# Reading a nanobody interface on an ArsR-type protein

The target, an HTH arsR-type domain-containing protein from Oscillospiraceae: MANPAKDAAALCALLANENRMVILCHLMTGPMNVGQLHKRLKGITQSALSQHLTLLRANRIVECDKQGQSMVYKIVDQRAIRLIETVEEIFLLKAAAGMPPDGETNERK

The starting binder, a nanobody: EVQLVESGGGLVQPGGSLRLSCAASGFTVSSYAMAWFRQAPGKEREGVSGIASLYGSTYYADSVKGRFTISSDNAKNTVYLQMNSLRPEDTAVYYCARGYRSPDYWDRPSDMLYWGKGTLVTVSS

Predicted starting complex, target first:
């Protein structure tokens, strides 16, 4: 009847990308526009970021709403929310209390 | 499965007190902004109080400041709303909600990801 293994594999495939994972983790902090996300995602072009957001939106993992003069993204898929929560618990919150460091605590920040 | 179950509502006289509880399962309350909302008959749902344990912060609507206290017991994964000096205008269904990790817009229903079913509080002589 339903094929939960296939549905699960498809959702996991959408999350199986370093940049998309980081995007979704930031959106767990709160809704953000492209500029806000781009500032938090060092080493990615805005064009590449927009392509990831387009993919996530096309698969209804996120949606985009107008707030004032900007388009704001938010996670809407409850399954993705649960998976990101688990990833953050296992890898991100345990490894870095709060924001992940950039690997150094010198003056470069 | 994420669930939020409110309890502690009831009938109380003006000037009285109630403590509402929001028992959470499927996530850790200390990791998210948690908020209480209320909806009186014929009115829109409004934010009452919020707590964001990651930020060490609590928030209150002006109408309840000094009378209501939000808190959490992270070991029990439960959020509380202590309501003192209750007034008839506090009569409403009270809802527990979980937002994002940041408490920005803690009082906006559209920023809440999960809702409880509500518990009724009636303040009447």
């Amino acid at each position: 009847m339903a094929n939960p293994a296939k549905d699960a594999a498809a959702l996991c495939a959408l999350l199986a990308n370093e940049n998309r994972m980081v995007i979704l983790c930031h959106l767990m902090t709160g809704p953000m526009n492209v500029g806000q996300l781009h500032k938090r995602l060092k080493g990615i072009t805005q064009s590449a970021l927009s392509q990831h957001l387009t993919l996530l939106r096309a698969n209804r993992i996120v949606e985009c709403d107008k707030q004032g003069q900007s388009m704001v993204y938010k996670i809407v898929d409850q399954r993705a929310i649960r998976l990101i929560e688990t990833v953050e618990e296992i890898f991100l919150l345990k490894a870095a209390a709060g924001m992940p460091p950039d690997g150094e605590t010198n003056e470069r920040k | 499965e994420v669930q939020l179950v409110e309890s502690g509502g009831g009938l109380v006289q003006p000037g009285g007190s109630l403590r509402l509880s929001c028992a959470a399962s499927g996530f850790t309350v200390s990791s998210y902004a948690m908020a209480w909302f209320r909806q009186a008959p014929g009115k829109e749902r409004e934010g009452v109080s919020g707590i964001a344990s990651l930020y060490g912060s609590t928030y209150y609507a002006d109408s309840v400041k000094g009378r209501f206290t939000i808190s959490s017991d992270n070991a029990k994964n439960t959020v509380y709303l202590q309501m003192n000096s209750l007034r008839p205008e506090d009569t409403a269904v009270y809802y527990c909600a979980r937002g994002y990790r940041s408490p920005d817009y803690w009082d906006r229903p559209s920023d809440m990801l999960y809702w409880g079913k509500g518990t009724l509080v009636t303040v009447s002589s």

## The site

The binder's CDR3 loop lies across target Met28 to Pro31, where a helix gives way to a loop. It also reaches target Lys74 on a strand and Gln78, Glu85 and Glu88 on another helix. Numbering is sequential along each chain, rather than by an antibody scheme.

Every structure and outcome here is computed, and none comes from a binding measurement. Each variant is compared with the reference, the best design so far, and its mutations carry forward only if it becomes the new reference.

## CDR3 and the end of a target helix

Q: Binder Tyr100 rests against target Met28, Thr29, Gly30 and Pro31, while binder Phe27 has no consistent partner. What follows from Phe27 to Glu with Tyr100 to Gln?

A: The pair is expected to reduce affinity, and no reliable pose emerges. Glutamine may be a poor substitute for a broad aromatic ring, although either mutation could be responsible.

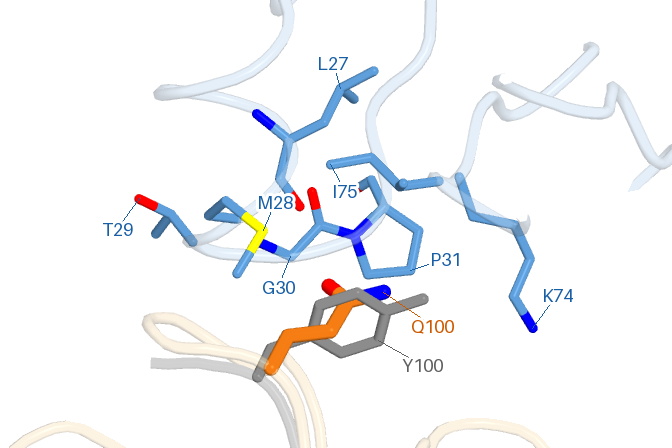
Tyr100 to Gln, overlaid on the reference pose, with the old side chain gray, the new one orange and target residues, including Met28 to Pro31, blue. Throughout, dashed lines are the polar contacts of just the one model drawn; the text goes by what most predictions agree on, which may be fewer bonds.

Q: Binder Arg101 forms a backbone hydrogen bond with target Met28 and a salt bridge with Glu88; binder Ser110 bonds through its backbone to target Lys74. What about Arg101 to Phe with Ser110 to Trp?

A: Reduced affinity is expected, with the binder's placement uncertain. Phenylalanine cannot form the salt bridge, a plausible cost, but the bulky tryptophan may also contribute.

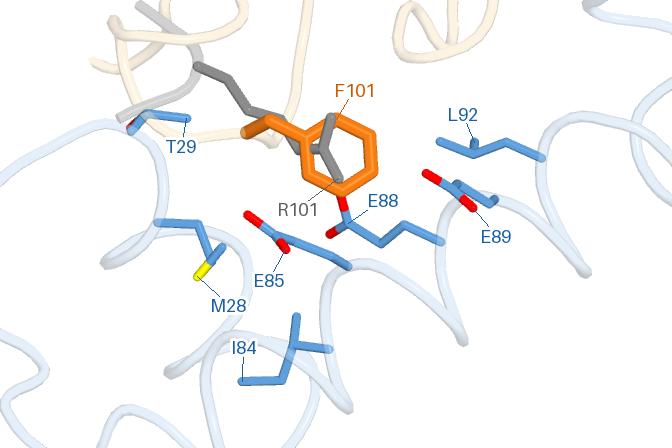
Arg101 to Phe near target Met28, Thr29 and Glu88.

Q: Binder Ser102 sits against target Thr29, their backbones hydrogen-bonded. How does Ser102 to Asp fare?

A: It is expected to reduce affinity. The complex has no dependable pose, perhaps because such a close backbone approach leaves little room for a larger side chain.

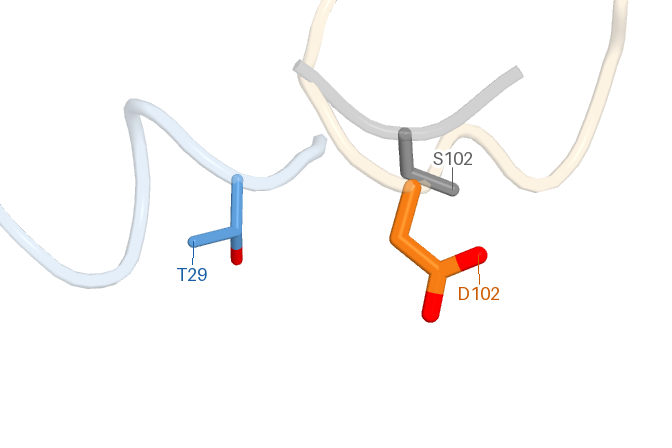
Ser102 to Asp beside target Thr29.

Q: Binder Arg101 engages target Met28 and Glu88, whereas binder Asp111 only grazes target Pro31 and Lys74. What do Arg101 to Lys and Asp111 to Tyr do?

A: They are expected to enhance affinity greatly, and this variant becomes the reference. In a shifted pose, Lys101 keeps the salt bridge and both packs against and backbone-bonds with target Met28 and Thr29. Tyr111 lies against target Pro31, Asp65 and Lys74 and hydrogen-bonds to Asp65 and Gln67.

Binder Tyr100 trades target Thr29 for packing and a hydrogen bond at Ile75, and binder Tyr105 meets target Gln67. Fuller coverage of the strands probably helps, though the two mutations' shares are unknown.

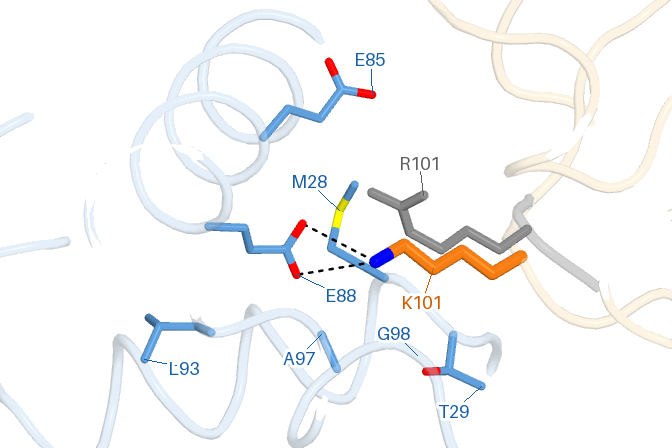
Arg101 to Lys near target Met28, Thr29 and Glu88.

## The flanks and centre of CDR3

Q: Binder Leu113 touches target Ile81 and bonds through its backbone to Gln78, which binder Tyr114 also touches. What comes of Leu113 to Phe with Tyr114 to Ile?

A: A large reduction in affinity is expected, and the pose becomes uncertain. The new shapes may fit this helix poorly despite being hydrophobic.

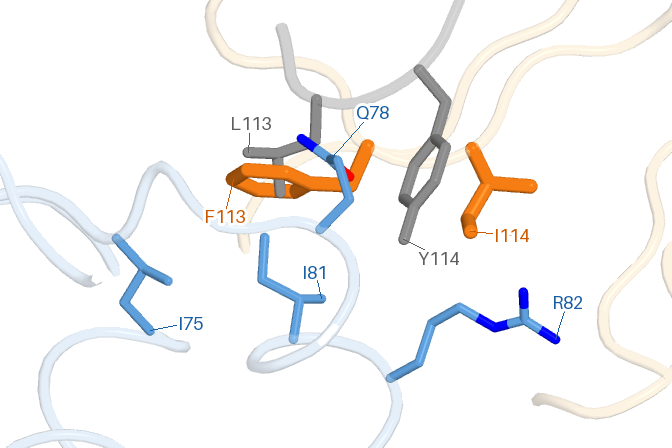
Leu113 to Phe and Tyr114 to Ile by target Gln78, Ile81 and Arg82.

Q: Neither Ser31 nor Asp107 of the binder keeps steady contact with the target. What is the effect of Ser31 to Val with Asp107 to Asn?

A: The variant is expected to enhance affinity and takes over as the reference. Neither new residue finds a steady partner, but binder Tyr32 now touches target Met28, and binder Tyr55 touches target Pro101. Direct contacts do not explain the gain, which may be indirect.

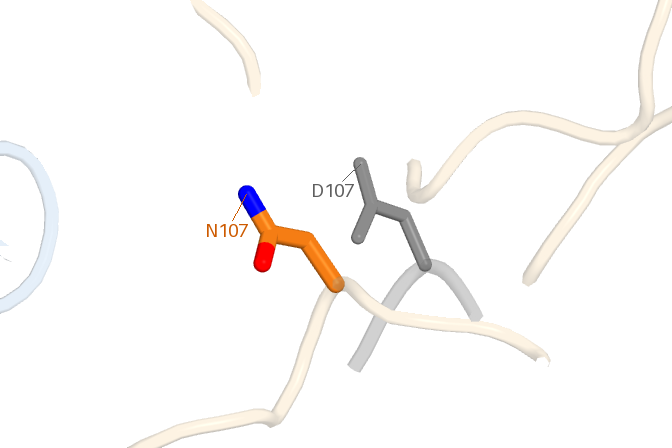
Asp107 to Asn, with no target residue near enough to draw.

Q: Binder Lys101 holds target Met28, Thr29 and Glu88, while binder Trp106 has no lasting contact. What happens with Lys101 to Ser and Trp106 to Phe?

A: Affinity is expected to be sharply reduced, with no convincing pose. Serine is short and uncharged, so losing the salt bridge is a likely factor; the tryptophan might also support the loop's shape.

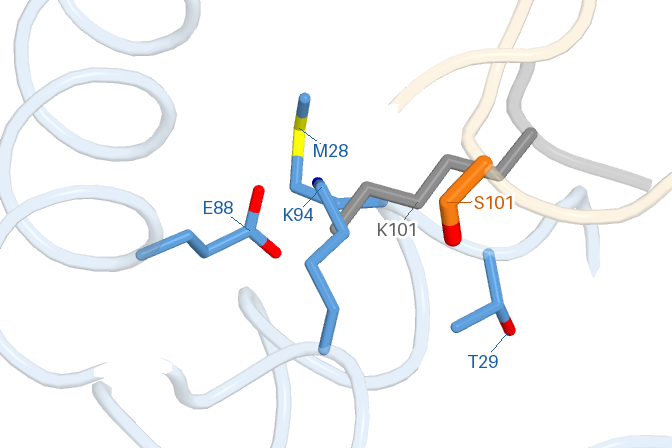
Lys101 to Ser near target Met28, Thr29 and Glu88.

Q: Binder Ser102 pairs with target Thr29, and binder Asp104 brushes target Arg108. How about Ser102 to Ile with Asp104 to Trp?

A: Together they are expected to reduce affinity greatly. The binder cannot be placed reliably, possibly because the added bulk crowds the backbone pairing.

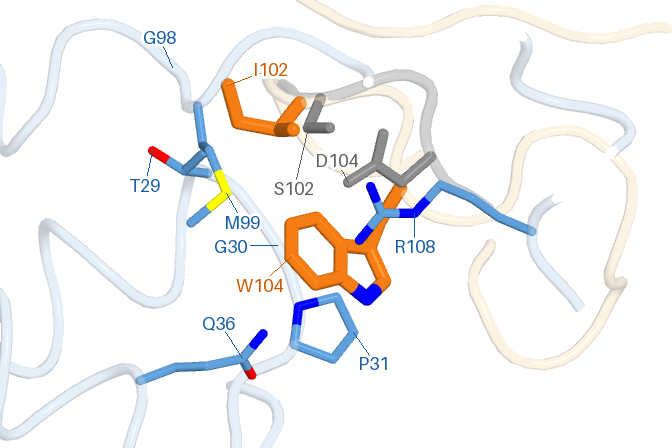
Ser102 to Ile and Asp104 to Trp, overlaid on the reference pose, near target Thr29 and Arg108.

Q: Binder Tyr114 now both leans on and hydrogen-bonds to target Gln78. What does Tyr114 to Asn do?

A: Enhanced affinity is expected, so Asn114 joins the reference. The hydrogen bond stays and the packing goes. The ring seems dispensable, but the contacts do not reveal why asparagine does better.

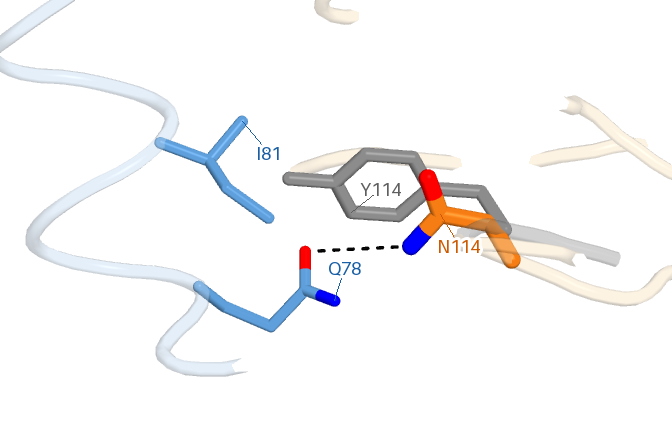
Tyr114 to Asn beside target Gln78 and Ile81.

Q: Binder Lys101 and Ser102 pair with the target backbone at Met28 and Thr29, the lysine also reaching target Glu88. What results from Lys101 to His with Ser102 to Gln?

A: This combination is expected to reduce affinity substantially. Gln102 preserves serine's contacts. His101 touches target Met28, Thr29, Glu88 and Ala96, but loses the backbone bond to Thr29 and replaces the salt bridge with a hydrogen bond. Binder Tyr100 leaves target Ile75 and touches Leu27. Weaker charge pairing and the lost strand contact may explain the drop.

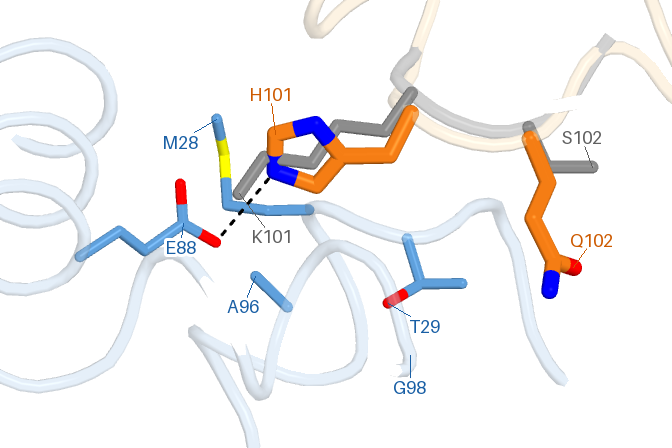
Lys101 to His and Ser102 to Gln near target Met28, Thr29 and Glu88.

Q: Binder Lys101 contacts target Met28, Thr29 and Glu88, and binder Tyr111 covers target Pro31 and Lys74. What if Lys101 to Arg and Tyr111 to Asp restore the starting residues?

A: Greatly reduced affinity is expected. The pose moves: Arg101 keeps the salt bridge but lacks the backbone bond to target Thr29, and binder Tyr100 loses target Ile75. Asp111 forms a salt bridge with target Lys74, which apparently cannot repay these losses and the missing ring.

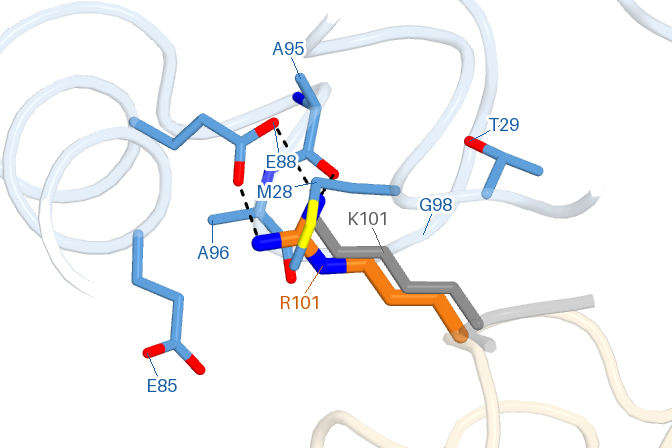
Lys101 to Arg near target Met28, Thr29 and Glu88.

## The target's strands and their neighbours

Q: Binder Ser110 bonds through its backbone to target Lys74, and binder Asn114 hydrogen-bonds to target Gln78. How do Ser110 to Arg and Asn114 to Trp fare?

A: They are expected to enhance affinity, and both enter the reference. Arg110 keeps the backbone bond and adds a salt bridge to target Asp65, despite the nearby positive charge of target Lys74. Trp114 exchanges the hydrogen bond for packing across target Gln78, Ile81 and Arg82. Either gain could account for the result.

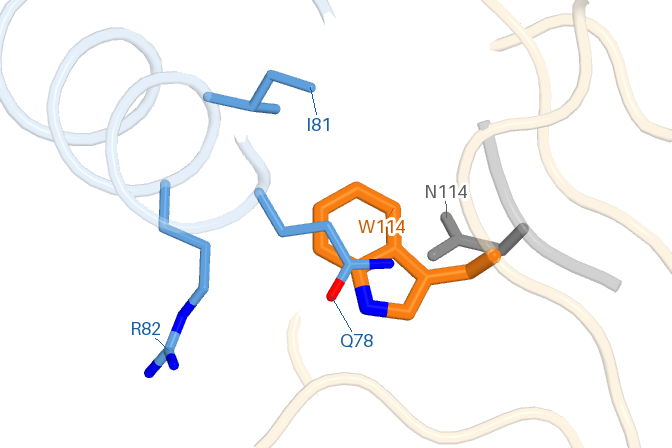
Asn114 to Trp by target Gln78, Ile81 and Arg82.

Q: Binder Tyr111 rests on target Pro31, Asp65 and Lys74 and hydrogen-bonds to Asp65 and Gln67. What about Tyr111 to His?

A: This mutation alone is expected to reduce affinity greatly. His111 retains only target Pro31, although binder Tyr105 gains a hydrogen bond to target Gln67. Tyrosine's larger ring and hydroxyl probably provide the reach needed to engage the strands.

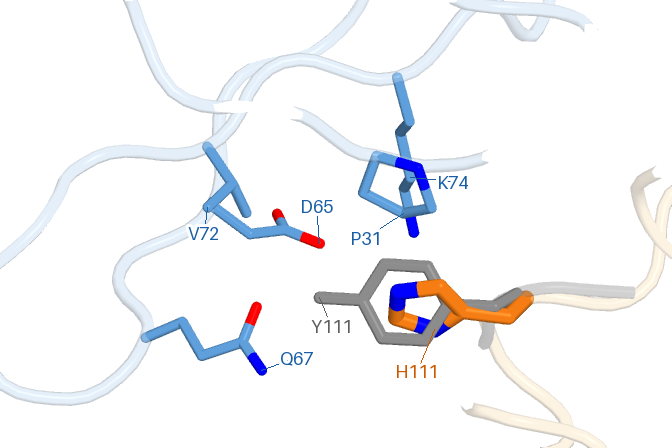
Tyr111 to His among target Pro31, Asp65, Gln67 and Lys74.

Q: Binder Ser102 still lies backbone to backbone with target Thr29. What follows from Ser102 to Asn?

A: A steep reduction in affinity is expected, and no trustworthy pose remains. Since neutral asparagine and charged aspartate both do poorly, size or shape is a likelier cause than charge.

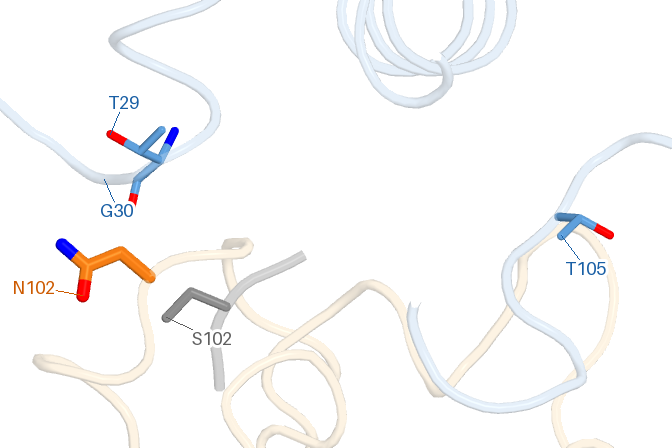
Ser102 to Asn near target Thr29, Gly30 and Thr105.

Q: Binder Phe27 just reaches target Glu85, while binder Arg110 bonds with target Asp65 and Lys74. What do Phe27 to Asn and Arg110 to Ile bring?

A: The variant is expected to reduce affinity severely, and its placement is unresolved. Isoleucine forfeits the salt bridge, while removing the phenylalanine may unsettle CDR1.

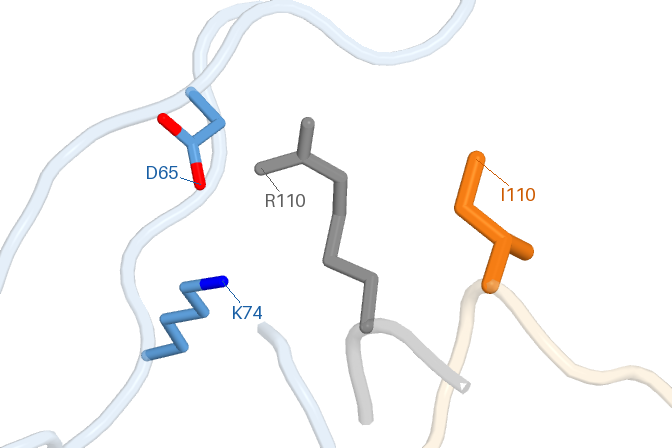
Arg110 to Ile beside target Asp65 and Lys74.

Q: Binder Tyr59 skims target Asn106 and Lys109; binder Tyr100 nestles among target Met28, Gly30, Pro31 and Ile75, bonding to the Ile75 backbone. What happens with Tyr59 to Ala and Tyr100 to Arg?

A: Affinity is expected to be much reduced, again without a reliable pose. A charged, flexible arginine probably suits this largely nonpolar patch less well than a ring, though the alanine's part cannot be separated.

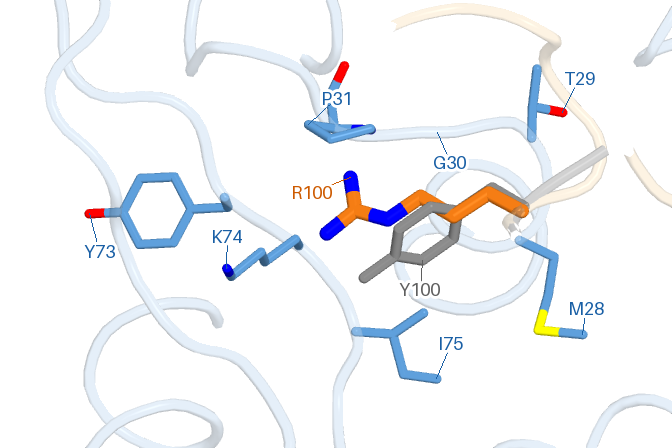
Tyr100 to Arg, overlaid on the reference pose, near target Met28, Pro31 and Ile75.

## The whole interface

The best design overall carries Ser31 to Val, Arg101 to Lys, Asp107 to Asn, Ser110 to Arg, Asp111 to Tyr and Tyr114 to Trp. Together these are expected to enhance affinity greatly over the start, and the interface is confidently predicted.

Its sequence: EVQLVESGGGLVQPGGSLRLSCAASGFTVSVYAMAWFRQAPGKEREGVSGIASLYGSTYYADSVKGRFTISSDNAKNTVYLQMNSLRPEDTAVYYCARGYKSPDYWNRPRYMLWWGKGTLVTVSS

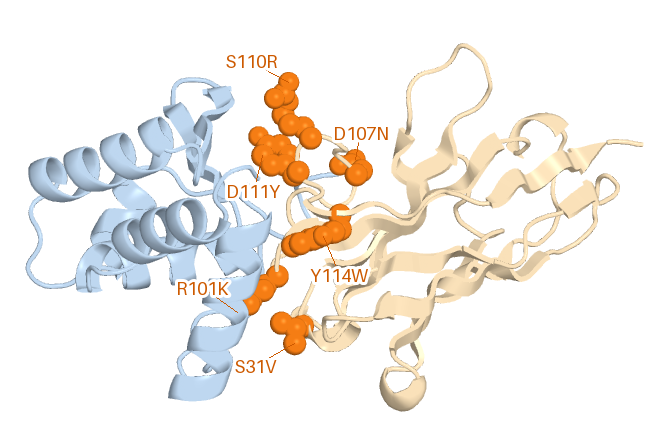
The final complex, with the target pale blue, the binder pale orange and side chains that differ from the start as orange spheres.

The predictions favor a CDR3 that pairs with the target backbone at Met28 and Thr29 while spreading onto the strands. Single mutations give the clearest support to a small serine at binder position 102 and a tyrosine at 111, which spans target Pro31, Asp65, Gln67 and Lys74. Paired mutations suggest keeping binder Tyr100 against target Pro31 and Ile75, binder Lys101 opposite target Glu88, binder Arg110 opposite target Asp65, and binder Leu113 against target Ile81.

Binder position 114 is more permissive, accepting asparagine for a hydrogen bond or tryptophan for broad packing. Binder Tyr32 and Arg98, never mutated here, hold target Glu85. The predictions disfavor enlarging binder Ser102, replacing Tyr111, and combinations that remove the positive charge at 101 or the aromatic rings at 27 or 100.